A minibinder against a helical surface of the DNA repair protein RadC

The surface covered in this study, on the DNA repair protein RadC from Bacillales, is formed by two helical stretches and the loops that follow them. It presents nonpolar side chains alongside charged ones, most of them basic. The binder is a miniprotein of 83 residues. All structures and effects on binding described here are computed, and none is measured.

Target sequence: MKICIYVRYICLYLNTKNQVLHKQTIFIGSLNASIVHPREVFKEAFRRSAASIICIHNHPSGDPTPSREDIEVTKRLVECGRIIGIDILDHLIIGEKKFISLKEKGYL

Starting binder sequence: DNLSALEIDLYDLFLLLFRKVKDFRKNGKVTFGEDEEEEEEEDDEENFIIILAYLKRAASVIKGKPKLYKLFIKAYKKVENEQ

Predicted starting complex, target first:
Amino acid sequence: MKICIYVRYICLYLNTKNQVLHKQTIFIGSLNASIVHPREVFKEAFRRSAASIICIHNHPSGDPTPSREDIEVTKRLVECGRIIGIDILDHLIIGEKKFISLKEKGYL
Amino acid sequence: DNLSALEIDLYDLFLLLFRKVKDFRKNGKVTFGEDEEEEEEEDDEENFIIILAYLKRAASVIKGKPKLYKLFIKAYKKVENEQ
């Protein structure tokens, strides 16, 4: 089931009790570049008055191993969140019947 | 002179937040982008207070980081000079 031929990047926006306020698709497109911009992730967080965010995206290949770009953008999101006061709790990468948590792997 | 990717991202976020403060001062509304025509206006004052809280947190955190503080002030001044 590596059926999705597009990358779908989704953010869950949470309140202080870790309840989901809103789910937002940030990006749908090809995998050829890291085009998730922190501006778009945080713009929605500001709109929803979120306390924290969980980022989720798939790899069409079915292999959830993070790319260098995945790791780099995650680190930037985390640092932006630390400064603004909206924590990035995790980034999940979805593959075929498996996933990787970047928090569990020590990237955040 | 050259900004890191992080510094560019933060500058964009500061601009976004300062623009919302300016918009509220001009017309009493806090809107975030695409559909600014007909918006629900409930809690605009509460949303404005929350935007200020994000800015206050950022200012507090970056006090000891001169380059980021300069970007913060630059973003403020840029937005104040916009029409």
């Amino acid at each position: 089931m590596k059926i999705c031929i597009y990358v779908r990047y989704i953010c869950l926006y949470l309140n202080t009790k870790n309840q989901v306020l809103h789910k937002q698709t940030i990006f749908i497109g090809s995998l050829n570049a890291s085009i998730v911009h922190p501006r778009e992730v945080f713009k929605e967080a500001f709109r929803r008055s979120a306390a924290s965010i969980i980022c989720i995206h798939n790899h069409p290949s079915g292999d959830p191993t993070p790319s260098r770009e995945d790791i780099e953008v995650t680190k930037r999101l985390v640092e932006c969140g630390r400064i603004i006061g909206i924590d990035i709790l995790d980034h999940l990468i979805i593959g075929e019947k498996k996933f990787i948590s970047l928090k569990e792997k020590g990237y955040l | 002179d050259n900004l890191s990717a992080l510094e560019i991202d933060l500058y964009d976020l500061f601009l976004l937040l300062f623009r919302k403060v300016k918009d509220f001062r001009k017309n009493g509304k806090v809107t975030f982008g695409e559909d600014e025509e007909e918006e629900e206006e409930e809690d605009d004052e509460e949303n404005f207070i929350i935007i200020l809280a994000y800015l206050k947190r950022a200012a507090s955190v970056i006090k000891g980081k001169p380059k980021l503080y300069k970007l913060f002030i630059k973003a403020y001044k840029k937005v104040e000079n916009e029409q």

At the start, the binder's first helix lays Leu10, Leu13, Leu16 and Leu17 over a target patch that includes Phe42, Phe46, Cys80 and Ile83, while its Asp9 pairs with target Arg76. The second helix sets Tyr54, Arg57 and Val61 along the target stretch from Arg82 to Ile86. Each design below is made from the best one so far, called the parent, and compared with it.

With the starting binder as the baseline, p.Glu34Asp + p.Val61Ser raises predicted affinity. Binder Val61 rests against target Ile83, and serine keeps that contact while adding a hydrogen bond to the same residue's backbone. Binder position 34, in a loop, has no lasting contact in either form. The new bond is the likelier cause, although the replacements are not tested apart. This design becomes the parent.

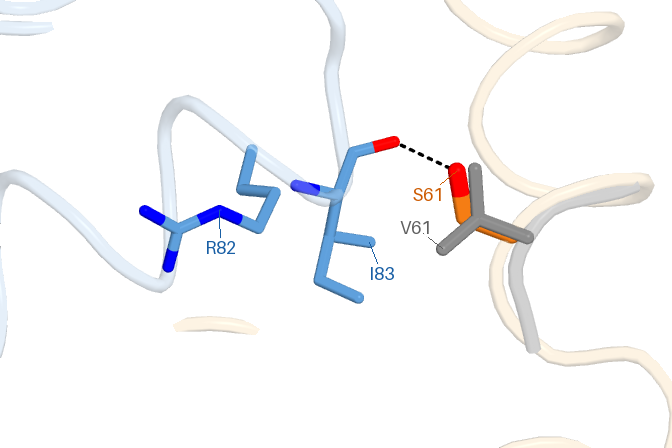
The replacement p.Val61Ser, with the old side chain in gray, the new one in orange, and target Arg82 and Ile83 in blue. Each close-up shows one of several predicted models, with close polar atoms joined by dashes; the description keeps to bonds found in a majority of the models.

Predicted binding after p.Phe32Leu + p.Tyr54Phe is greatly reduced, and the binder cannot be placed reliably. In the parent, loop residue Phe32 lies against target Phe46 and Arg47, while Tyr54 meets target Phe46, Ile84 and Ile86 and hydrogen-bonds to the backbone of Ala50. One replacement removes an aromatic ring and the other a hydroxyl, and either loss could be responsible. The parent is retained.

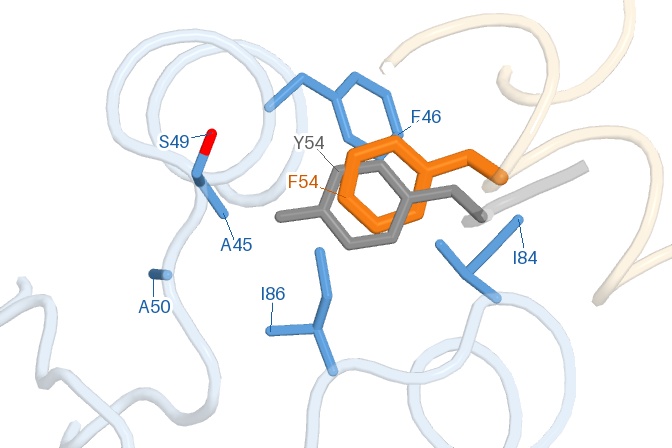
The replacement p.Tyr54Phe near target Phe46, Ala50, Ile84 and Ile86.

With p.Leu13Thr + p.Glu37Gln, computed affinity falls sharply, and no dependable model of the complex emerges. Binder Leu13 sits among target Phe42, Phe46, Cys80 and Ile84, whereas binder Glu37, in a loop, only grazes target Arg47. A shorter, polar threonine probably fills the nonpolar site poorly, making it the stronger suspect. Neither replacement is kept.

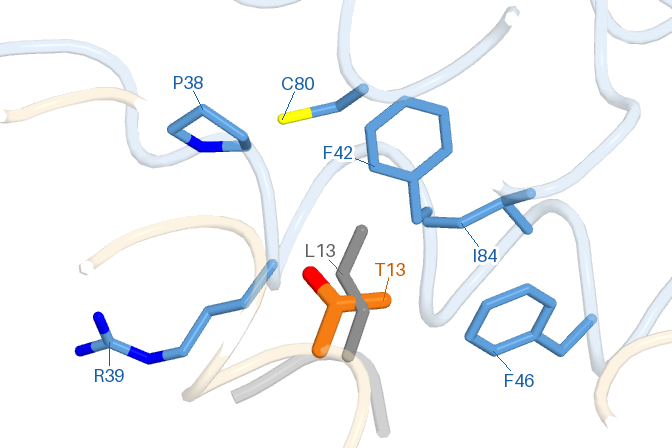
The replacement p.Leu13Thr among target Phe42, Phe46, Cys80 and Ile84.

Relative to the parent, p.Phe14His + p.Arg57Phe greatly lowers predicted affinity and leaves the binding geometry uncertain. Phe14, on the binder's first helix, touches target Ile84, a nonpolar neighbor that may suit histidine less well. Binder Arg57 lies along target Ile84 and Gly85 and hydrogen-bonds to the backbone of Arg82, which a phenylalanine side chain cannot do. The effects cannot be separated, and the design is dropped.

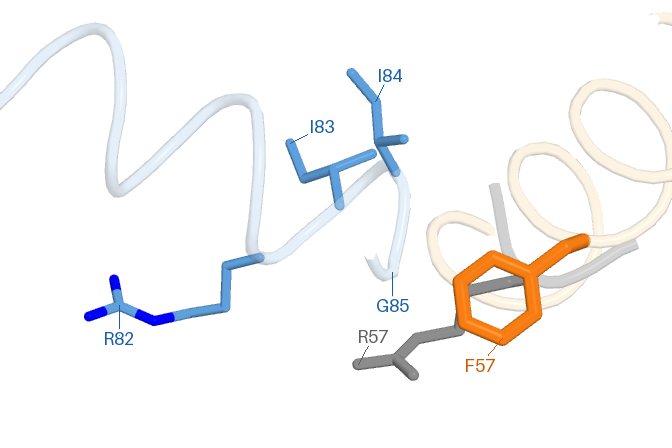
The replacement p.Arg57Phe beside target Arg82, Ile83, Ile84 and Gly85.

Modelled binding after p.Leu10Ile + p.Leu17Met is much weaker, with no trustworthy placement of the binder. In the parent, Leu10 meets target Cys80 and Ile83, and Leu17 meets target Phe46. Isoleucine branches closer to the backbone, and methionine is longer and more flexible. Since both remain hydrophobic, shape appears to matter at one or both positions. The leucines stay.

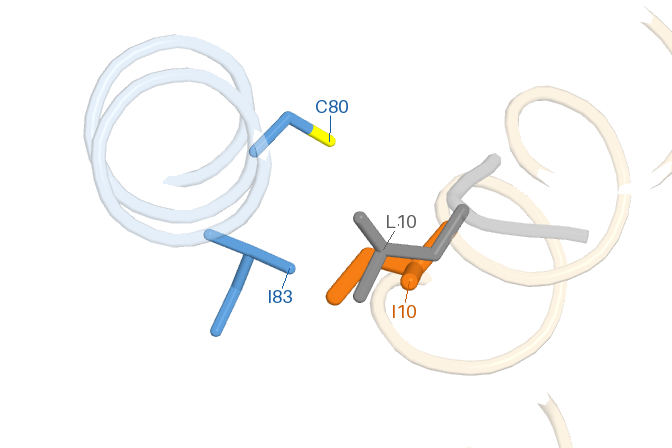
The replacement p.Leu10Ile beside target Cys80 and Ile83.

With p.Ala5Pro + p.Lys20Leu, predicted affinity rises. Proline, near the start of the binder's first helix where its ring is more easily accommodated, keeps alanine's contact with target Arg76. Binder Lys20 has no stable partner, but leucine reaches target Phe46. Fuller cover of that ring plausibly explains the gain, even though binder Glu36 now approaches the similarly charged target Glu44. Both replacements enter the parent.

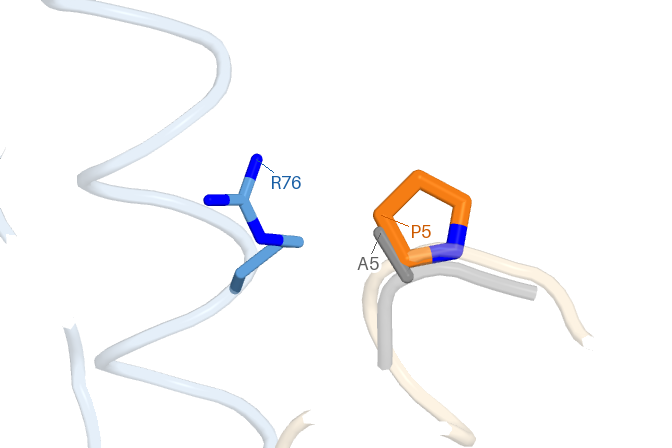
The replacement p.Ala5Pro beside target Arg76.

Against this parent, p.Ile49Arg raises computed affinity. Neither side chain at this position on the binder's second helix makes a persistent target contact, so direct interactions do not explain the result. Binder Glu36 is no longer close to target Glu44, which may relieve some repulsion. The arginine is carried forward.

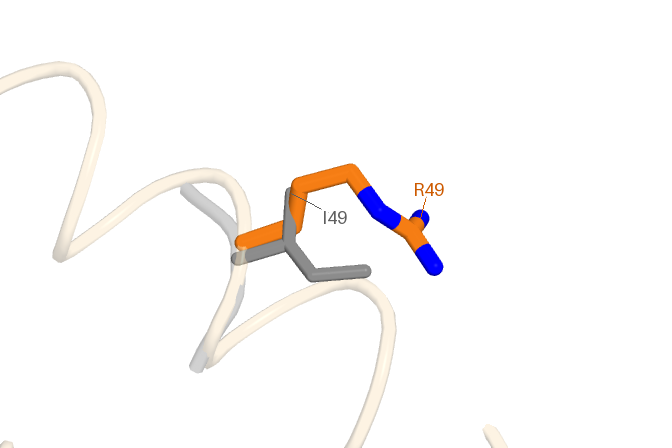
The replacement p.Ile49Arg, with no target residue near enough to draw.

Predicted binding after p.Asp9Ser + p.Arg57Met is essentially unchanged. Binder Ser9 still touches target Pro38 but gives up the salt bridge to Arg76. Methionine lies on target Ile84 and Gly85 just as arginine does in this parent. Binder Leu6 gains contact with target Arg76, while binder Leu13 loses target Arg39. The salt bridge seems dispensable in this combination, but the parent stands.

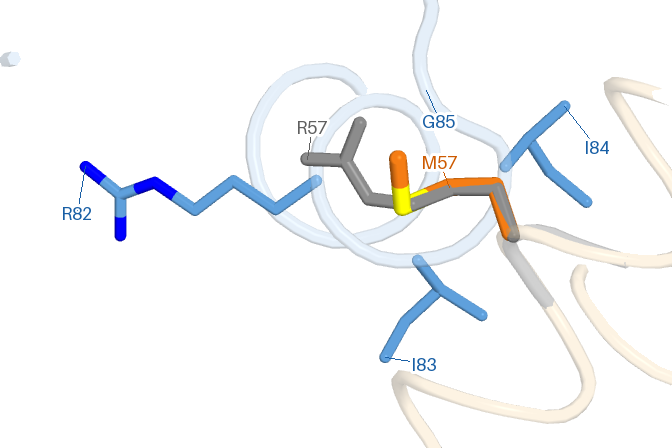
The replacement p.Arg57Met beside target Ile84 and Gly85.

With p.Ile50Thr + p.Arg57Lys, modelled affinity rises. Both binder positions keep their partners, Thr50 against target Ser49 and Lys57 along target Ile84 and Gly85. Nearby, binder Asn47 gains a hydrogen bond to the backbone of target Phe46. The smaller side chains may let the second helix settle more favorably, though neither can be credited alone. This design becomes the parent.

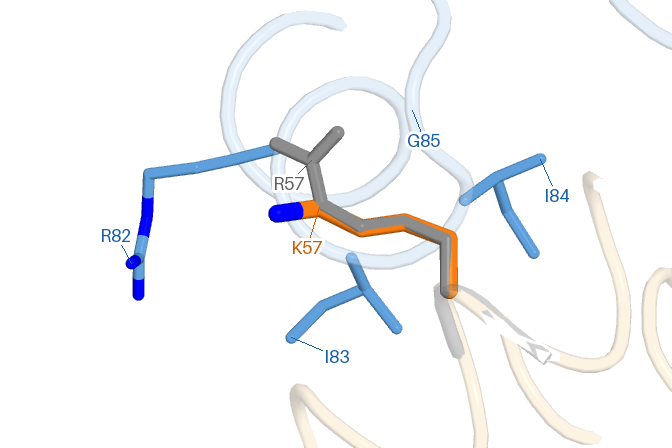
The replacement p.Arg57Lys beside target Ile84 and Gly85.

Compared with the parent, p.Leu13Ile + p.Tyr54Arg lowers predicted affinity. Isoleucine retains all of leucine's target neighbors. Binder Arg54 still meets target Phe46 and Ile86, keeps the bond to the Ala50 backbone and adds one to that of Gly85, but it loses Ile84. Binder Thr50 also parts from target Ser49. The extra hydrogen bond apparently does not make up for altered packing, and the design is set aside.

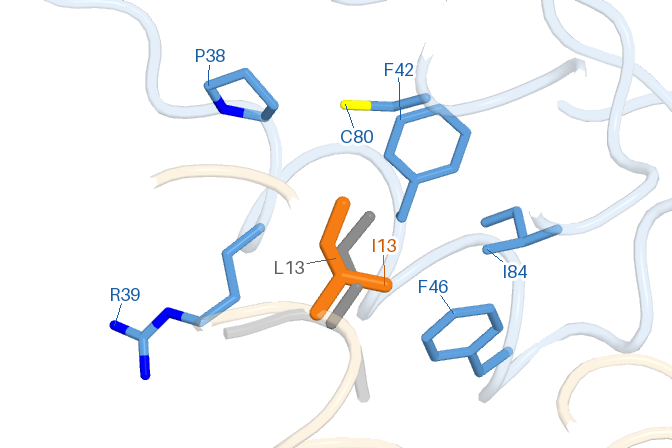
The replacement p.Leu13Ile among target Arg39, Phe42, Phe46, Cys80 and Ile84.

Computed binding after p.Asn47Met + p.Ile62Val is about the same. Binder Asn47 hydrogen-bonds to target Ser49 and the Phe46 backbone, whereas methionine merely brushes that region. Binder position 62, also on the second helix, only skims target Ile83 in either form. The lost bonds may be worth little because water can satisfy the same groups. The parent is retained.

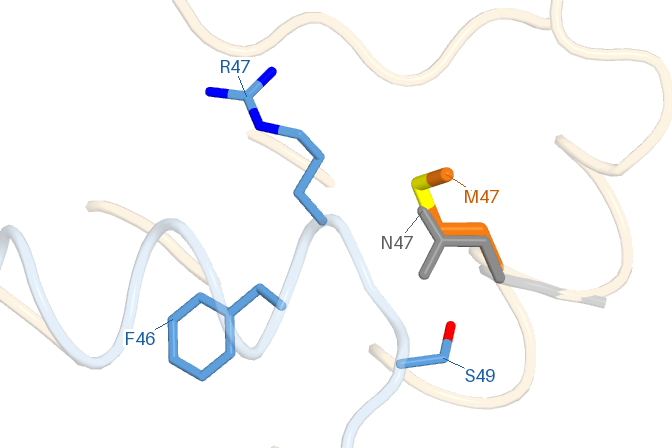
The replacement p.Asn47Met near target Phe46, Arg47 and Ser49.

With p.Asn47Val + p.Thr50Tyr, expected affinity stays roughly where it was. Valine likewise forfeits the hydrogen bonds of binder Asn47, and tyrosine takes over threonine's contact with target Ser49. This part of the interface seems to accept side chains of quite different size and polarity. Neither replacement is adopted.

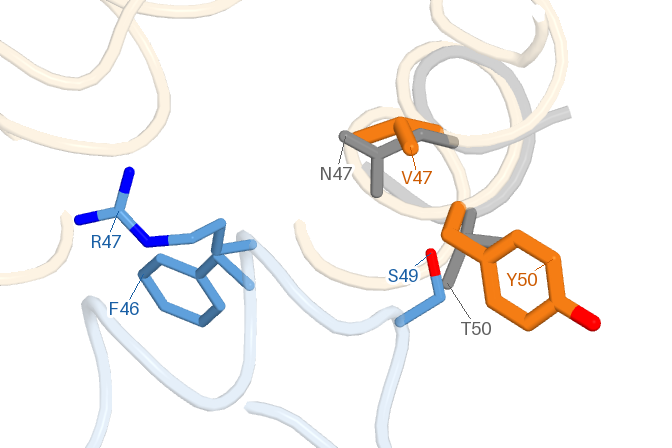
The replacements p.Asn47Val + p.Thr50Tyr near target Phe46, Arg47 and Ser49.

With the parent as the baseline, p.Leu16Ile + p.Ser61Gly lowers modelled affinity. Binder position 16 keeps target Phe46 but exchanges Lys43 for Arg39. Glycine loses serine's hydrogen bond to target Ile83 and most of the contact, and binder Asn47 loses its bond to the target Phe46 backbone. Glycine also tends to destabilize helices, so it is a plausible source of the decline. The design is dropped.

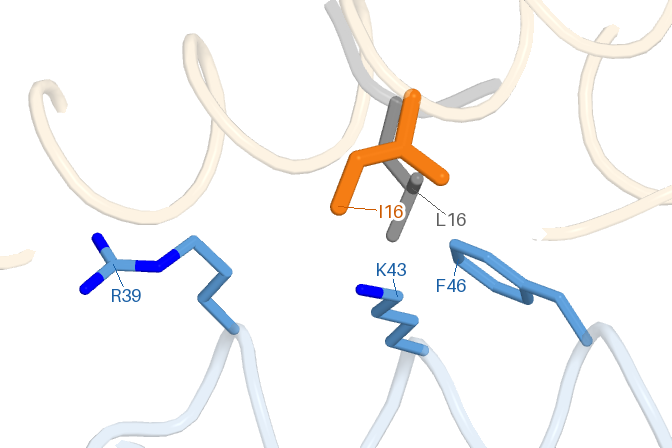
The replacement p.Leu16Ile near target Arg39, Lys43 and Phe46.

Predicted binding after p.Leu16Val alone is effectively unchanged. Valine makes the same exchange of target Lys43 for Arg39 while holding Phe46, and binder Leu13 loses touch with target Ile84. A beta-branched side chain is thus tolerated here, which points further toward glycine as the liability in the preceding design. The parent keeps Leu16.

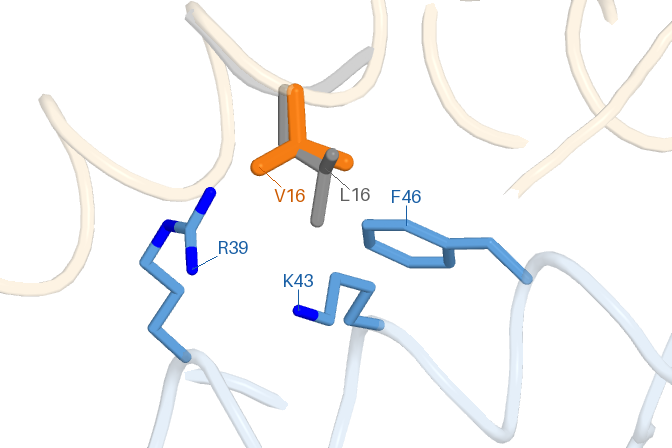
The replacement p.Leu16Val near target Arg39, Lys43 and Phe46.

With p.Asp23Ser, computed affinity stays near that of the parent. This position on the binder's first helix has no sustained target contact before or after, consistent with its charge mattering little. Binder Leu13 again loses target Ile84 without evident cost. The replacement is not kept.

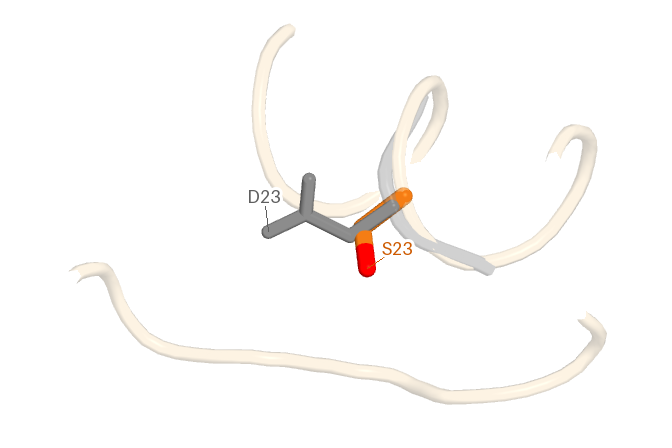
The replacement p.Asp23Ser, with no target residue near enough to draw.

Relative to the parent, p.Leu6Phe + p.Leu17Val lowers predicted affinity steeply. Phenylalanine, early in the binder's first helix, keeps target Glu79 and adds Cys80, and valine still reaches target Phe46. However, binder Leu13 loses its own contact with Phe46. More bulk at one point on the helix and less at another may shift how it sits. The parent stands.

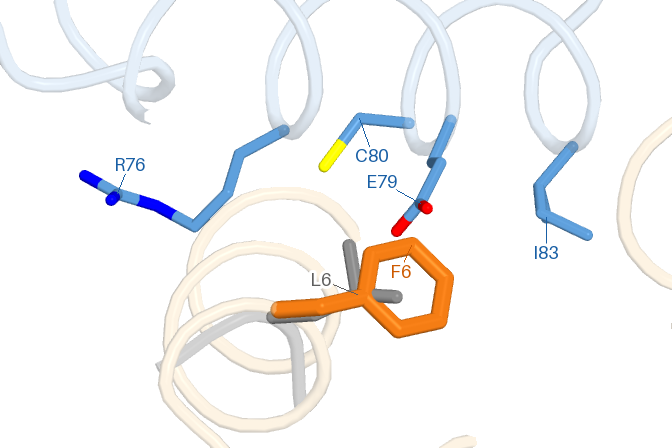
The replacement p.Leu6Phe near target Arg76, Glu79, Cys80 and Ile83.

Modelled binding after p.Asp9Leu + p.Tyr54Glu is greatly reduced, and the bound arrangement is unresolved. Leucine cannot form the salt bridge to target Arg76, and glutamate puts a charge where the tyrosine ring covers target Phe46, Ile84 and Ile86. Because the earlier design with binder Ser9 tolerates losing that bridge, the tyrosine is probably the greater loss. Both replacements are discarded.

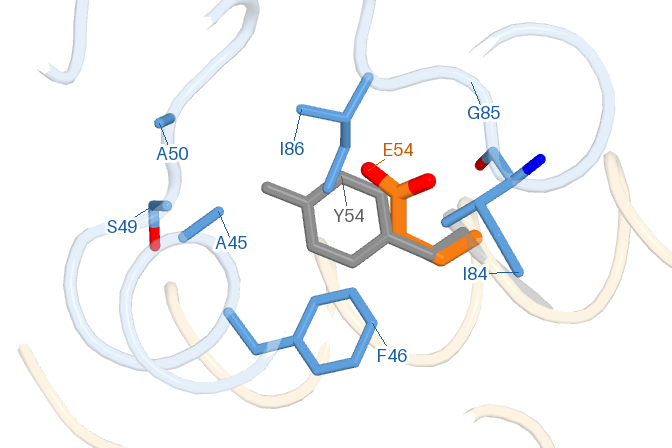
The replacement p.Tyr54Glu near target Phe46, Ala50, Ile84 and Ile86.

With p.Leu20Phe + p.Ala58Ile, predicted affinity falls sharply. Phenylalanine does not maintain leucine's contact with target Phe46. Ala58, on the binder's second helix, shares a main-chain hydrogen bond with target Ile83; isoleucine instead presses against Ile83 and Ile84, and binder Phe14 loses both. The larger residue may wedge the surfaces apart, although the loss at position 20 could also count. The parent is retained.

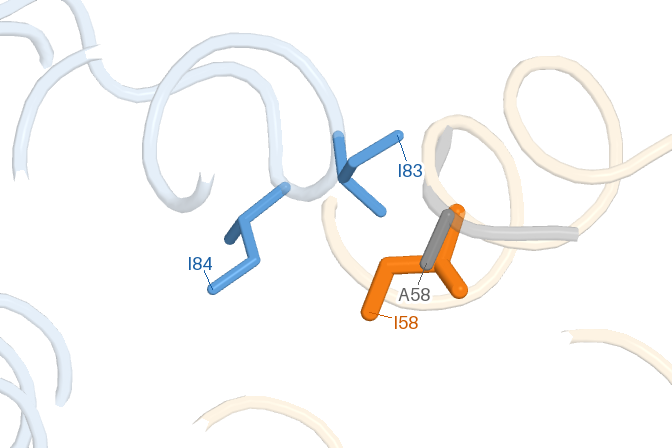
The replacement p.Ala58Ile beside target Ile83 and Ile84.

Against the parent, p.Phe14Tyr + p.Ile51Met greatly lowers computed affinity. Tyrosine keeps target Ile84 but loses Ile83, and methionine, on the binder's second helix, gives up isoleucine's contact with target Phe46. Binder Pro5 also leaves target Arg76, and binder Asn47 loses its bond to the target Phe46 backbone. Such scattered losses suggest a shift in the overall fit, and the design is set aside.

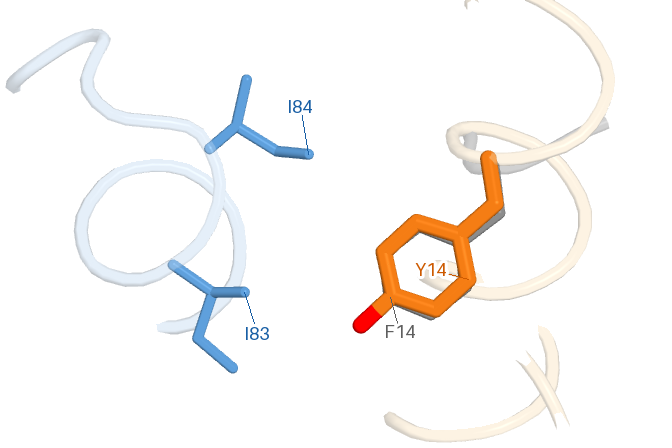
The replacement p.Phe14Tyr beside target Ile83 and Ile84.

The best design overall carries p.Ala5Pro + p.Lys20Leu + p.Glu34Asp + p.Ile49Arg + p.Ile50Thr + p.Arg57Lys + p.Val61Ser. It is predicted to bind far better than the starting binder, and its interface is modelled with confidence.

Final binder sequence: DNLSPLEIDLYDLFLLLFRLVKDFRKNGKVTFGDDEEEEEEEDDEENFRTILAYLKKAASSIKGKPKLYKLFIKAYKKVENEQ

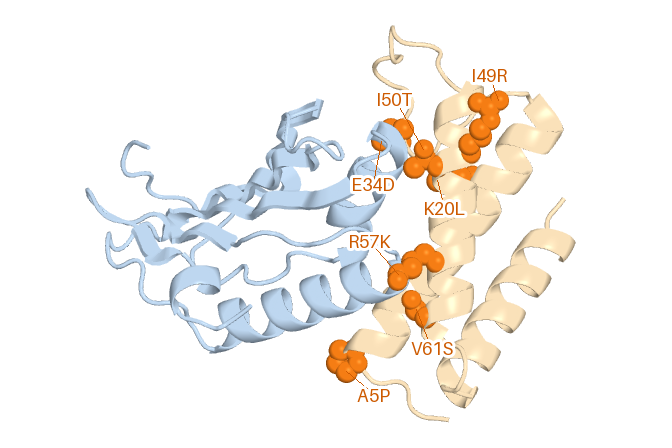
The final complex, with the target in pale blue, the binder in pale orange, and side chains that differ from the start as orange spheres.

The predictions favor a binder that fits closely around target Phe46 and the neighboring Cys80, Ile83 and Ile84. On the binder, this means leucines at 10, 13, 17 and 20, phenylalanine at 14 and isoleucine at 51. Tyrosine at 54 combines a nonpolar ring with a hydrogen bond to the target backbone, while a small alanine at 58 and a serine at 61 bond to the backbone of target Ile83. Binder position 57 suits a long, flexible side chain such as lysine, and arginine is favored at 49 without a steady contact. Binder positions 16, 23, 47 and 50 allow more freedom.

The changes to avoid are those found in designs with weaker predicted binding: added polarity at binder positions 13 or 14, loss of Tyr54, bulk at 58, glycine at 61, and reshaped hydrophobic side chains at 6, 10, 13, 17, 20 or 51. All of these come from paired replacements, so their individual costs remain inferences. Together they suggest that this surface needs the shape of each nonpolar side chain preserved as well as its hydrophobicity.